The target was PatD, the heterocyst frequency control protein of Cyanophyceae, and the starting design was an antibody Fv with no reliably modelled position on it. All structures and outcomes here were computed: each verdict came from a predicted complex, not from an experiment.

Target sequence: MTAPPYLEQVRVLQQALDEPIWEQALIEPTQLKQQIQTVKELYTQYQWLSQPDVVEENLAQRFRSIVVEIDKQLRLLEIDGLFLQNARQAATQTQRRDQIRDRLVLLNRYCEALLQL

Starting design: VH: EVQLQESGPSLVKPSQTLSLTCSVTGDSVTSVLWSWIRKFPGNKLEYMGYIYSNGKTYYHPSLKSRISITRDTSKNQYYLQLNSVTTEDTATYYCARGLGSYWGQGTSVTVSS VL: DIVLTQSPATLSVTPGDSVSLSCRASQSVRPYLHWYQQKSHESPRLLIKYADILVSGIPSRFSGSGSGTDFTLSINSVETEDFGMYFCQQISSDPLTFGGGTKLEIK

This is the structural model for those sequences.
């Protein structure tokens, strides 16, 4: 059984970043934790950083630079989730939700950049 | 494939309650938030409100005193009630997944005596 | 309430032209702005989310740009199926609001 094609992997990851899922998750701590875990598991499953020939050689540098940014943003997203979970004041909760939304926008842009390689 | 279908009366008299149903297939009314949006004559869109998966609601402030959004999870449906309608409530009413990722076909409602 | 002002109200073009539609917000909505298309007798369809992210299945001739208060939807080489209404929507703060729309019509 062969792994799904690279472009299909990128589309699946981007679908897991879908706006209605996350707007709901931002108000429900259990759902937020689940969605962060779902996205992390997809990314980990694809093993893009450890696969030398995912794309053609002439695209390899740009591919790796984008994936490094995705990796970074996913680690920061998990931290953002913890900060939101621990926030006690309404103003702080709003700030943390906006930070998560900004992270999701960046991740969506990186997925689109991968689709355009 | 997610599909949404509005149903309800096409004609309502002033001062009555407008009741609409959104039937959802291909997704659960408890998986994400779901919205009601209306389009007035002249192409003006108004976001009426939404219901979260936990049952909490948000309503547009101008409608808050007369709007109710509810759901029935066993039927996979959610509902709009708009009390005390006037001719200014004449519009096409849409249900939508999330904040607008998928829209129903829309149902035209006229408020007239 | 955040007011979204779309311009022009009507844009008459010939298939093959490239066009830009403007949406201006009364205050910053950061990148939290979506674009919709509504053709005659159809429901709205999401084209662009978060100002510049193309929705899967939407043709690549559509693109979005902008942040803060000034946003643009661009259509490179308009096709006959593109004629209809275009709306912007802000999702930055409640109440969520829509622009007044731009009608894209054949010249």
């Amino acid at each position: 059984m062969t792994a799904p094609p690279y472009l299909e992997q990128v589309r699946v990851l981007q679908q897991a970043l879908d706006e209605p899922i996350w707007e709901q998750a931002l108000i429900e701590p259990t759902q937020l934790k689940q969605q962060i875990q779902t996205v992390k598991e997809l990314y980990t499953q694809y093993q893009w950083l450890s696969q030398p020939d995912v794309v053609e050689e002439n695209l390899a540098q740009r591919f790796r630079s984008i994936v490094v940014e995705i990796d970074k943003q996913l680690r920061l997203l998990e931290i953002d989730g913890l900060f939101l979970q621990n926030a006690r004041q309404a103003a702080t909760q709003t700030q943390r939700r906006d930070q998560i939304r900004d992270r999701l926008v960046l991740l969506n842009r990186y997925c689109e950049a991968l689709l355009q390689l | 494939e997610v599909q949404l279908q509005e149903s309800g009366p096409s004609l309502v008299k002033p001062s009555q309650t407008l009741s609409l149903t959104c039937s959802v297939t291909g997704d659960s009314v408890t998986s994400v938030l779901w919205s009601w949006i209306r389009k007035f004559p002249g192409n003006k869109l108004e976001y009426m409100g939404y219901i979260y998966s936990n049952g909490k609601t948000y309503y547009h402030p101008s409608l808050k005193s007369r709007i109710s959004i509810t759901r029935d999870t066993s039927k996979n449906q959610y509902y709009l009630q708009l009390n005390s309608v006037t001719t200014e409530d004449t519009a096409t009413y849409y249900c939508a997944r999330g904040l607008g990722s998928y829209w129903g076909q829309g149902t035209s409602v006229t408020v007239s005596s | 309430d955040i007011v979204l002002t779309q311009s022009p109200a009507t844009l008459s073009v010939t298939p093959g032209d490239s066009v830009s539609l403007s949406c201006r917000a009364s205050q910053s909505v950061r990148p939290y702005l979506h674009w919709y298309q509504q053709k005659s007798h159809e429901s709205p369809r999401l084209l662009i989310k978060y100002a510049d992210i193309l929705v899967s299945g939407i043709p690549s001739r559509f693109s979005g740009s902008g942040s803060g208060t000034d946003f643009t939807l661009s259509i490179n080489s308009v096709e006959t199926e593109d004629f209809g209404m275009y709306f912007c929507q802000q999702i930055s703060s409640d109440p969520l609001t829509f622009g007044g729309g731009t009608k894209l019509e054949i010249k």

Residues are numbered sequentially along each chain. Each trial was compared with the best design so far, called the reference, which at first was the starting design.

The first trial changed Y to F at VL position 50, in CDR-L2, and seemed to leave predicted affinity lower. The mutation removed a hydroxyl and kept the ring, but neither design had a dependable pose from which to read a cause.

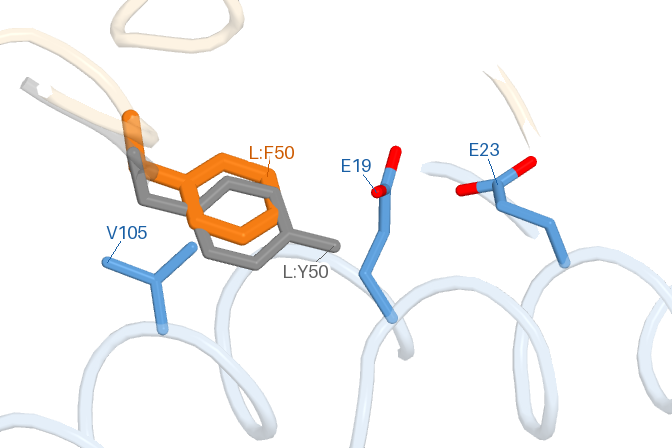
Y to F at VL position 50 near target E19, E23 and V105, with the old side chain gray, the new one orange and target residues blue. These views use one predicted model apiece and draw its polar contacts as dashes; some don't hold up in repeat predictions, and the text doesn't count them.

Taken on its own, N to S at VH position 54, in CDR-H2, appeared to disfavor predicted binding. Serine is polar like asparagine but has less reach. The placement remained uncertain, so no lost contact could be identified.

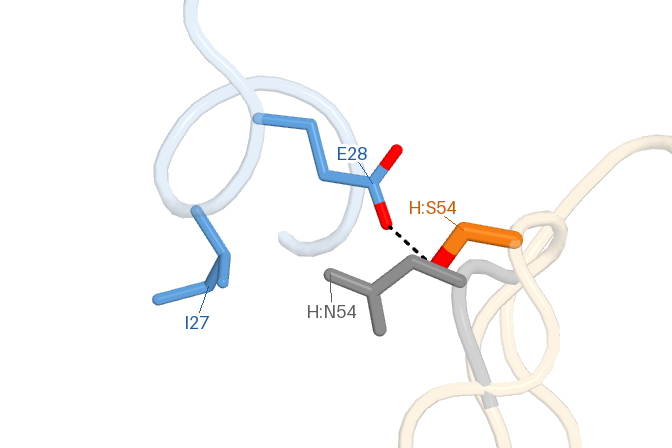
N to S at VH position 54, with target I27 and E28.

Following I to Q at VL position 53, the Fv was expected to bind less tightly. A branched hydrocarbon in CDR-L2 became a flexible amide, again without a trustworthy model of the interface.

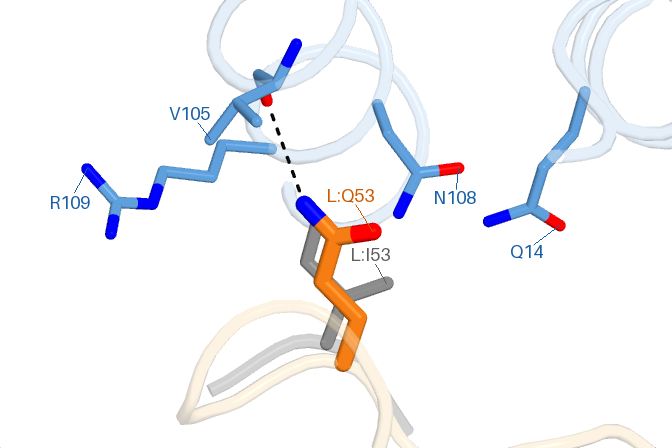
I to Q at VL position 53, with target Q14, V105, N108 and R109.

The fourth trial combined S to R at VH position 101, in CDR-H3, with Y to L at 50, D to E at 52 and L to I at 54 in VL. Relative to the reference, these made a poorer predicted binder. No pose settled, and no single mutation could be blamed.

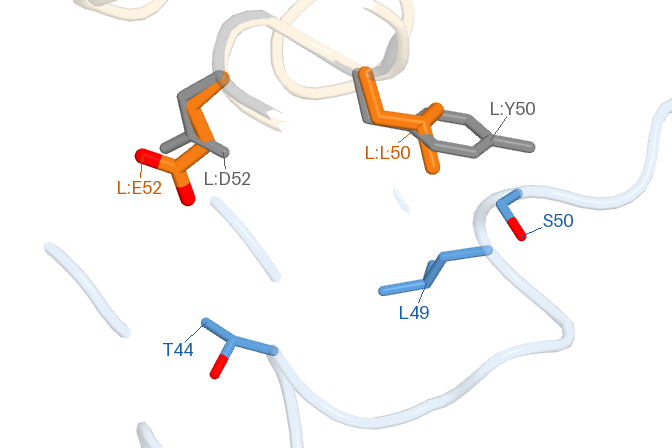
Y to L at VL position 50 and D to E at 52, with the old binder laid onto the new pose beside target T44, L49 and S50.

The Y to D mutant at VL position 50 was predicted to bind less avidly than the reference. A small acid replaced the aromatic ring, and the Fv still had no definite site.

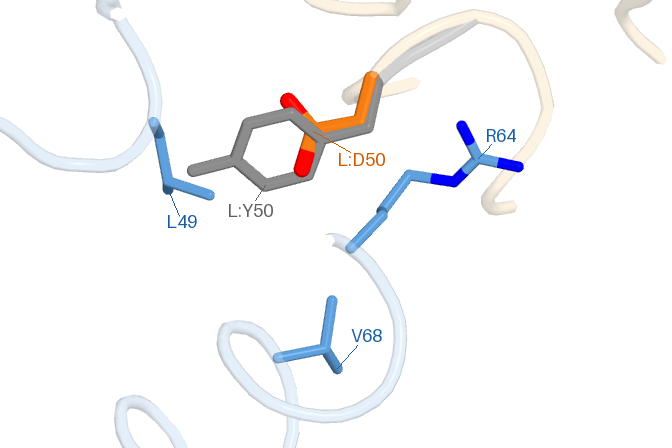
Y to D at VL position 50, with the old binder laid onto the new pose beside target L49, R64 and V68.

Changing R to F at VH position 97 seemed to lower computed affinity. This removed a positive charge from the base of CDR-H3, though the models were too uncertain to show why that mattered.

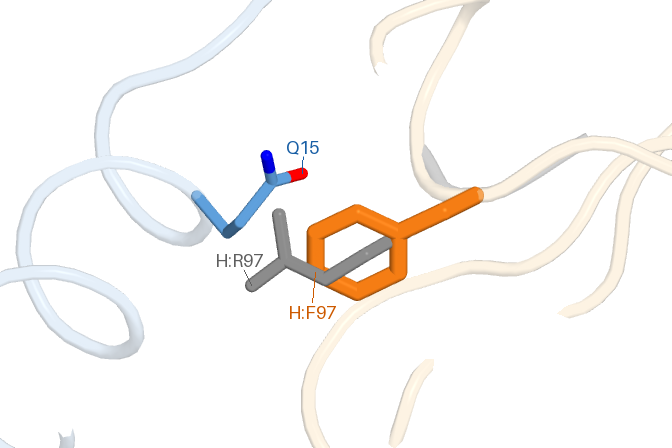
R to F at VH position 97, with the old binder laid onto the new pose beside target Q15.

By itself, G to A at VH position 98 appeared to disfavor modelled binding. The added methyl group may have restricted the CDR-H3 backbone, but there were no reliable contacts to support that inference.

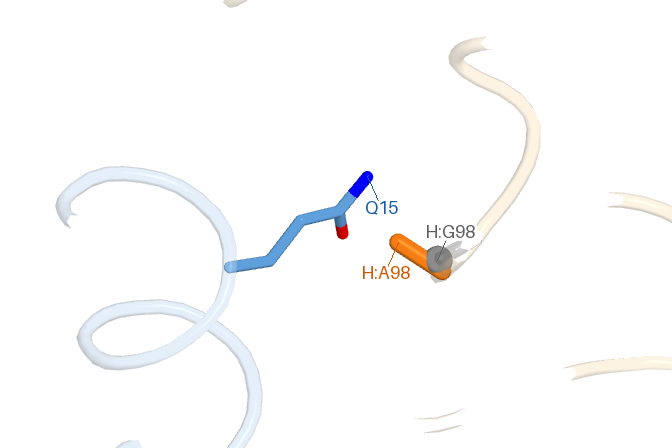
G to A at VH position 98, with the old binder laid onto the new pose beside target Q15.

Following four VH mutations, S to N at 31, Y to N at 52, N to H at 54 and S to G at 101, the Fv was expected to bind less tightly. All three VH loops had changed, and the pose stayed unresolved. The starting design remained the reference.

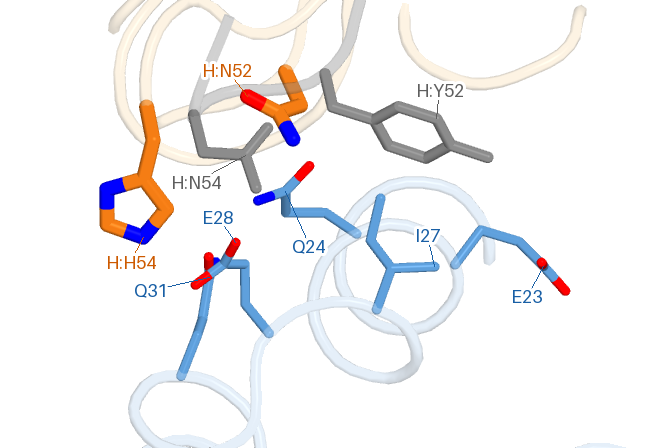
Y to N at VH position 52 and N to H at 54, with target E23, Q24, I27, E28 and Q31.

Relative to the reference, L to K at VH position 99 made the Fv a far better predicted binder. With leucine at this CDR-H3 position there had been no firm pose; with lysine there was one. VH K99 formed a salt bridge with target E23, packed against E19 and E23, and hydrogen-bonded to E19 through its backbone.

Lysine offers both a hydrocarbon stem for packing and a positive tip, which probably suited this acidic stretch of helix well enough to outweigh the like charge of nearby target R101. The mutant became the reference.

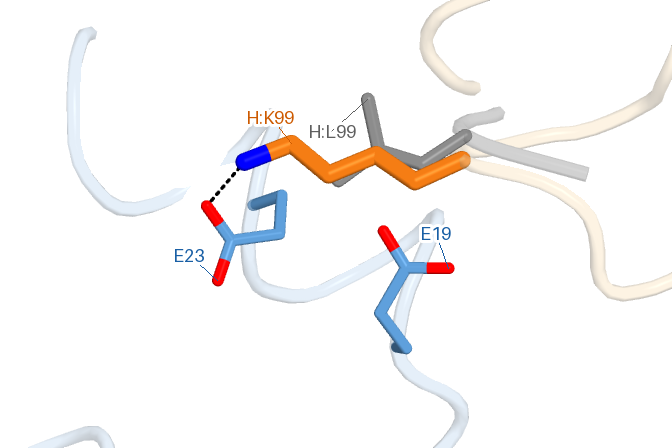
L to K at VH position 99, with target E19 and E23.

The Y to L mutant at VL position 50 was expected to bind far less avidly than the new reference. The tyrosine had rested against target V105, and with leucine the model no longer placed the Fv with confidence. Hydrophobic character alone was apparently not enough.

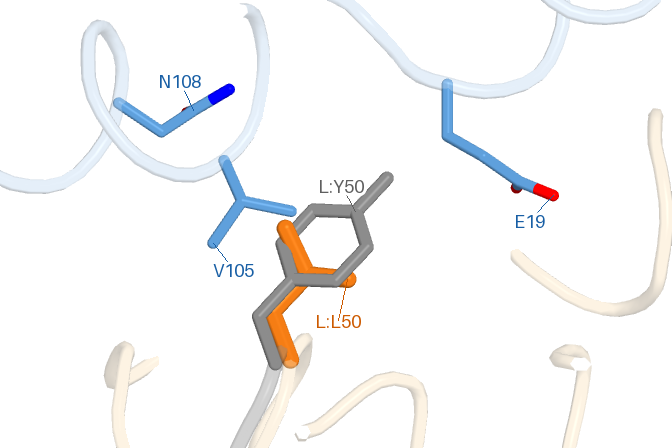
Y to L at VL position 50, with target E19, V105 and N108.

Changing Y to R at VH position 52 seemed to leave predicted affinity much lower. The ring had packed against target Q24 and I27, whereas the arginine mutant had no dependable pose. A flexible, charged chain was probably a poor substitute for a flat surface against isoleucine.

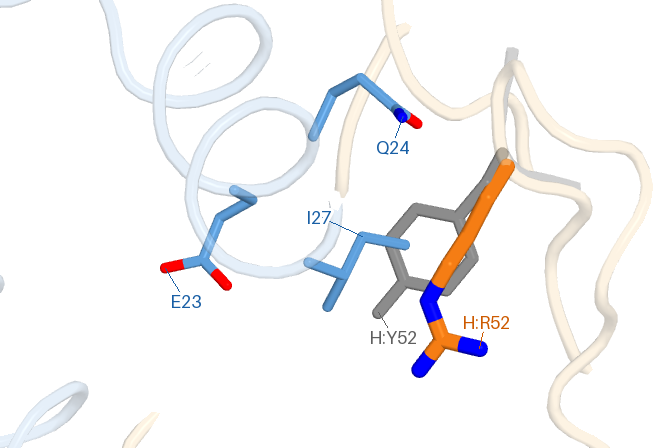
Y to R at VH position 52, with target E23, Q24 and I27.

The twelfth trial changed S to Q at 31 and S to T at 53 in VH, and K to T at 49 and L to N at 54 in VL. Together these appeared to disfavor predicted binding strongly, and the pose became uncertain.

VH S53 had packed against target Q24 and hydrogen-bonded to Q24 and Q31. The other contacts had been glancing: VH S31 with target Q24, VL framework residue K49 with N108, and VL L54 with E112. Threonine's extra methyl group may have crowded the site, but it was not tested alone.

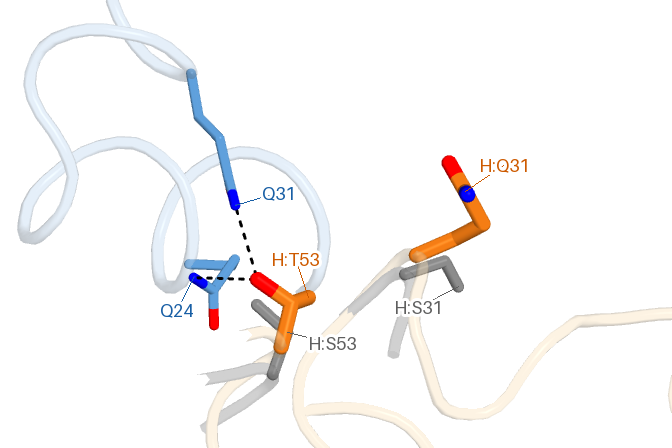
S to T at VH position 53 and S to Q at 31, with target Q24 and Q31.

Following K to G at VH position 99, the Fv was predicted to bind much less tightly. Glycine could supply neither the salt bridge to target E23 nor the side-chain packing on E19 and E23, and the defined pose disappeared. Since leucine had also given no firm pose, the charge was probably important.

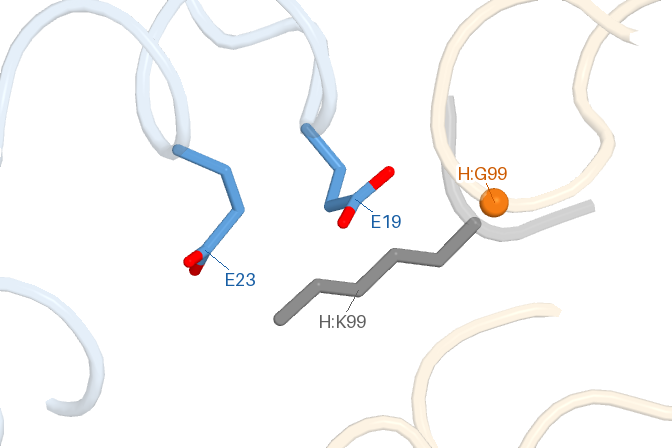
K to G at VH position 99, with target E19 and E23.

Relative to the reference, S to G at VH position 53 made a better predicted binder. Glycine gave up the serine's packing on target Q24 and its side-chain hydrogen bonds to Q24 and Q31, keeping only the backbone bond to Q24. Elsewhere, VL Y32 gained a hydrogen bond to the backbone of target R101.

Removing the side chain may have let the whole Fv seat more comfortably, at the price of some local bonds. This mutation was carried forward.

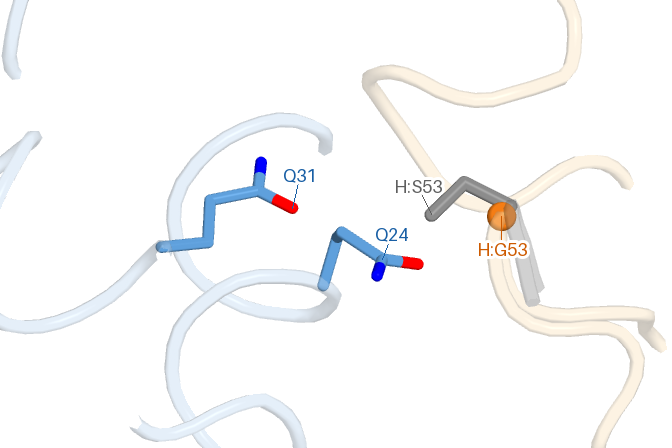
S to G at VH position 53, with target Q24 and Q31.

The mutant with T to S at 30 and S to K at 31 in VH, plus I to T at 91 and S to E at 92 in VL, was expected to bind more avidly than the reference. In CDR-H1, position 30 still only brushed target Q24, and position 31 kept its backbone hydrogen bond to target Q31. Neither CDR-L3 position touched the target consistently, before or after.

The new contact was a backbone-to-backbone hydrogen bond between the unchanged VH L33 and target P20. That suggested a small adjustment in fit, which could not be credited to any one mutation. All four passed into the reference.

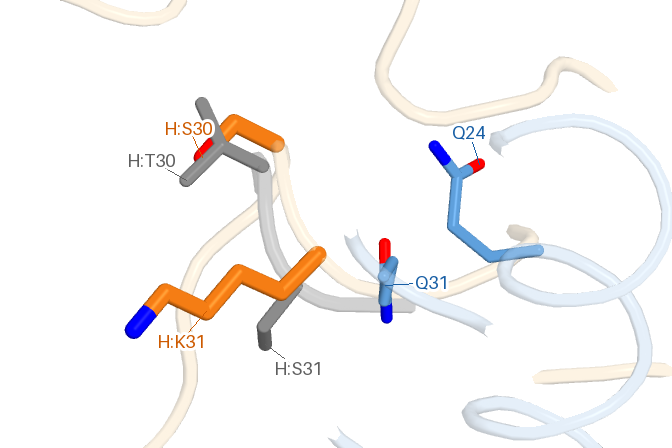
S to K at VH position 31 and T to S at 30, with target Q24 and Q31.

Changing Y to G at VL position 50 seemed to lower predicted affinity. The backbone hydrogen bond to target R109 survived, but packing on V105 did not. VH also suffered: V32 lost its packing on target I21, N54 its hydrogen bond to E28, and K99 its packing on E19.

The ring may therefore have helped position both domains. The contacts did not explain why glycine kept a pose when leucine, in an earlier reference, had not.

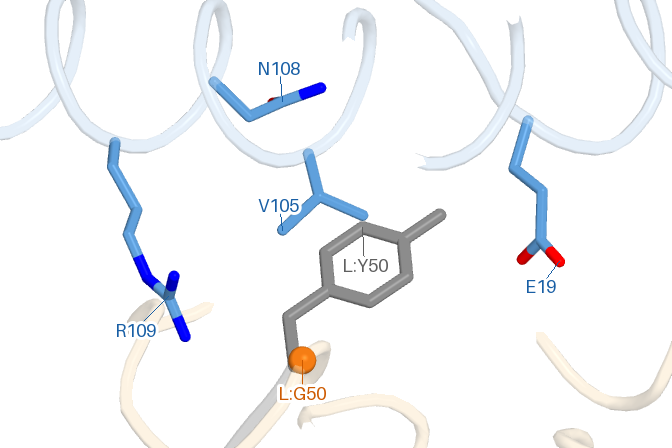
Y to G at VL position 50, with target E19, V105, N108 and R109.

Taken together, K to A at 31 and K to I at 99 in VH, with D to T at 52 and I to T at 53 in VL, appeared to disfavor computed binding greatly. No reliable pose remained.

The set removed the charges behind two salt bridges, VH K99 with target E23 and VL D52 with target R109. It also replaced VL I53, which had packed against target N108 and R109, while VH K31 had bonded to target Q31 only through its backbone. Losing K99 was a plausible cause given the earlier trials, but the effects could not be separated.

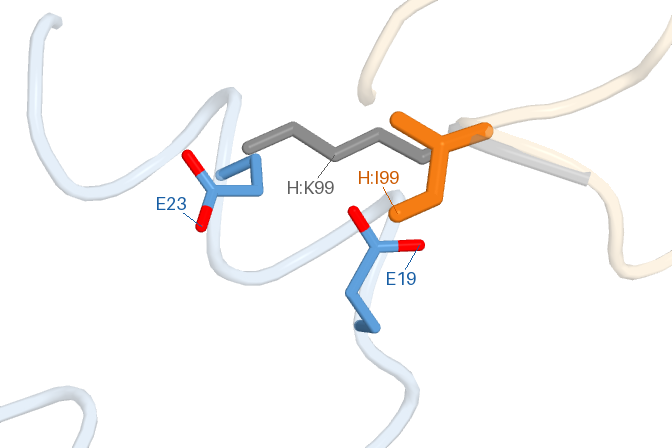
K to I at VH position 99, with the variant laid onto the earlier design's pose beside target E19 and E23.

Following Y to F at VH position 52, the Fv was expected to bind about as tightly as the reference. Both rings packed against target E23, Q24 and I27. Set beside the arginine result, this suggested that the ring mattered and the hydroxyl was dispensable. The reference kept its tyrosine.

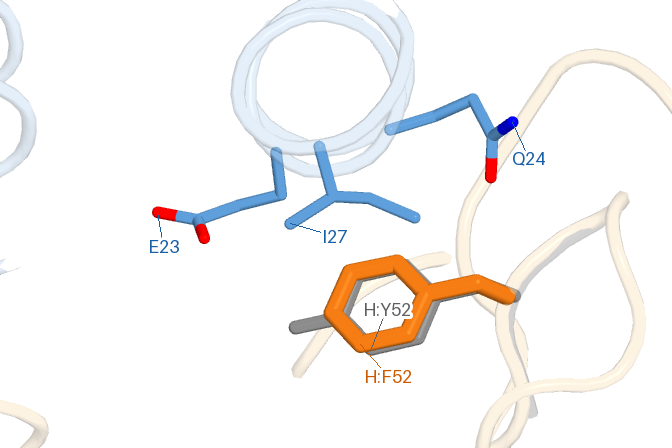
Y to F at VH position 52, with target E23, Q24 and I27.

The best design overall was that of the fifteenth trial, carrying S30, K31, G53 and K99 in VH and T91 and E92 in VL. It had a confidently modelled interface and was predicted to bind far better than the start.

Final design: VH: EVQLQESGPSLVKPSQTLSLTCSVTGDSVSKVLWSWIRKFPGNKLEYMGYIYGNGKTYYHPSLKSRISITRDTSKNQYYLQLNSVTTEDTATYYCARGKGSYWGQGTSVTVSS VL: DIVLTQSPATLSVTPGDSVSLSCRASQSVRPYLHWYQQKSHESPRLLIKYADILVSGIPSRFSGSGSGTDFTLSINSVETEDFGMYFCQQTESDPLTFGGGTKLEIK

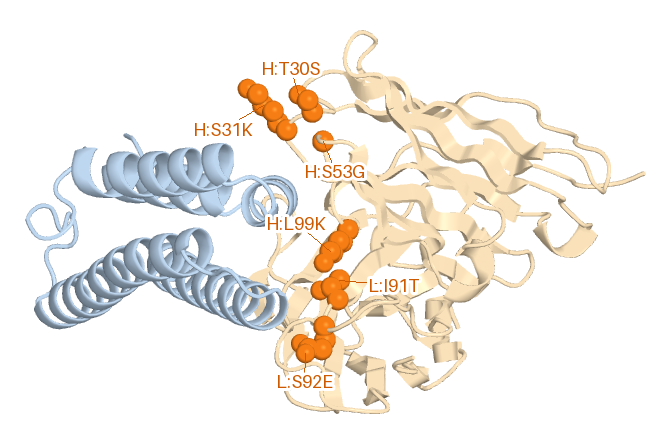
The final complex, with the target pale blue, the binder pale orange and the side chains that differ from the start shown as orange spheres.

The predictions favored a binder spanning two largely helical patches of PatD. On the acidic patch, from target D18 to Q31, they favored positive side chains in CDR-H3: above all VH K99 against E23, with VH R97 pairing with D18. They also favored an aromatic ring at VH 52 over target Q24 and I27, and glycine at VH 53. VH V32 packed on target P20 and I21, VH N54 bonded to E28, and the backbone at VH 31 and 33 bonded to Q31 and P20.

On the second patch, around target R101 to R109, the favored design packed VL P31, Y32 and Y50 against V105, and VL I53 against N108 and R109. VL Y32 added hydrogen bonds to target R101 and D102, while VL R30 and D52 paired with the opposite charges of D102 and R109. Several of these contacts were never tested singly in a settled pose.

The predictions argued against leucine or glycine at VH 99, arginine at VH 52, and replacing the tyrosine at VL 50.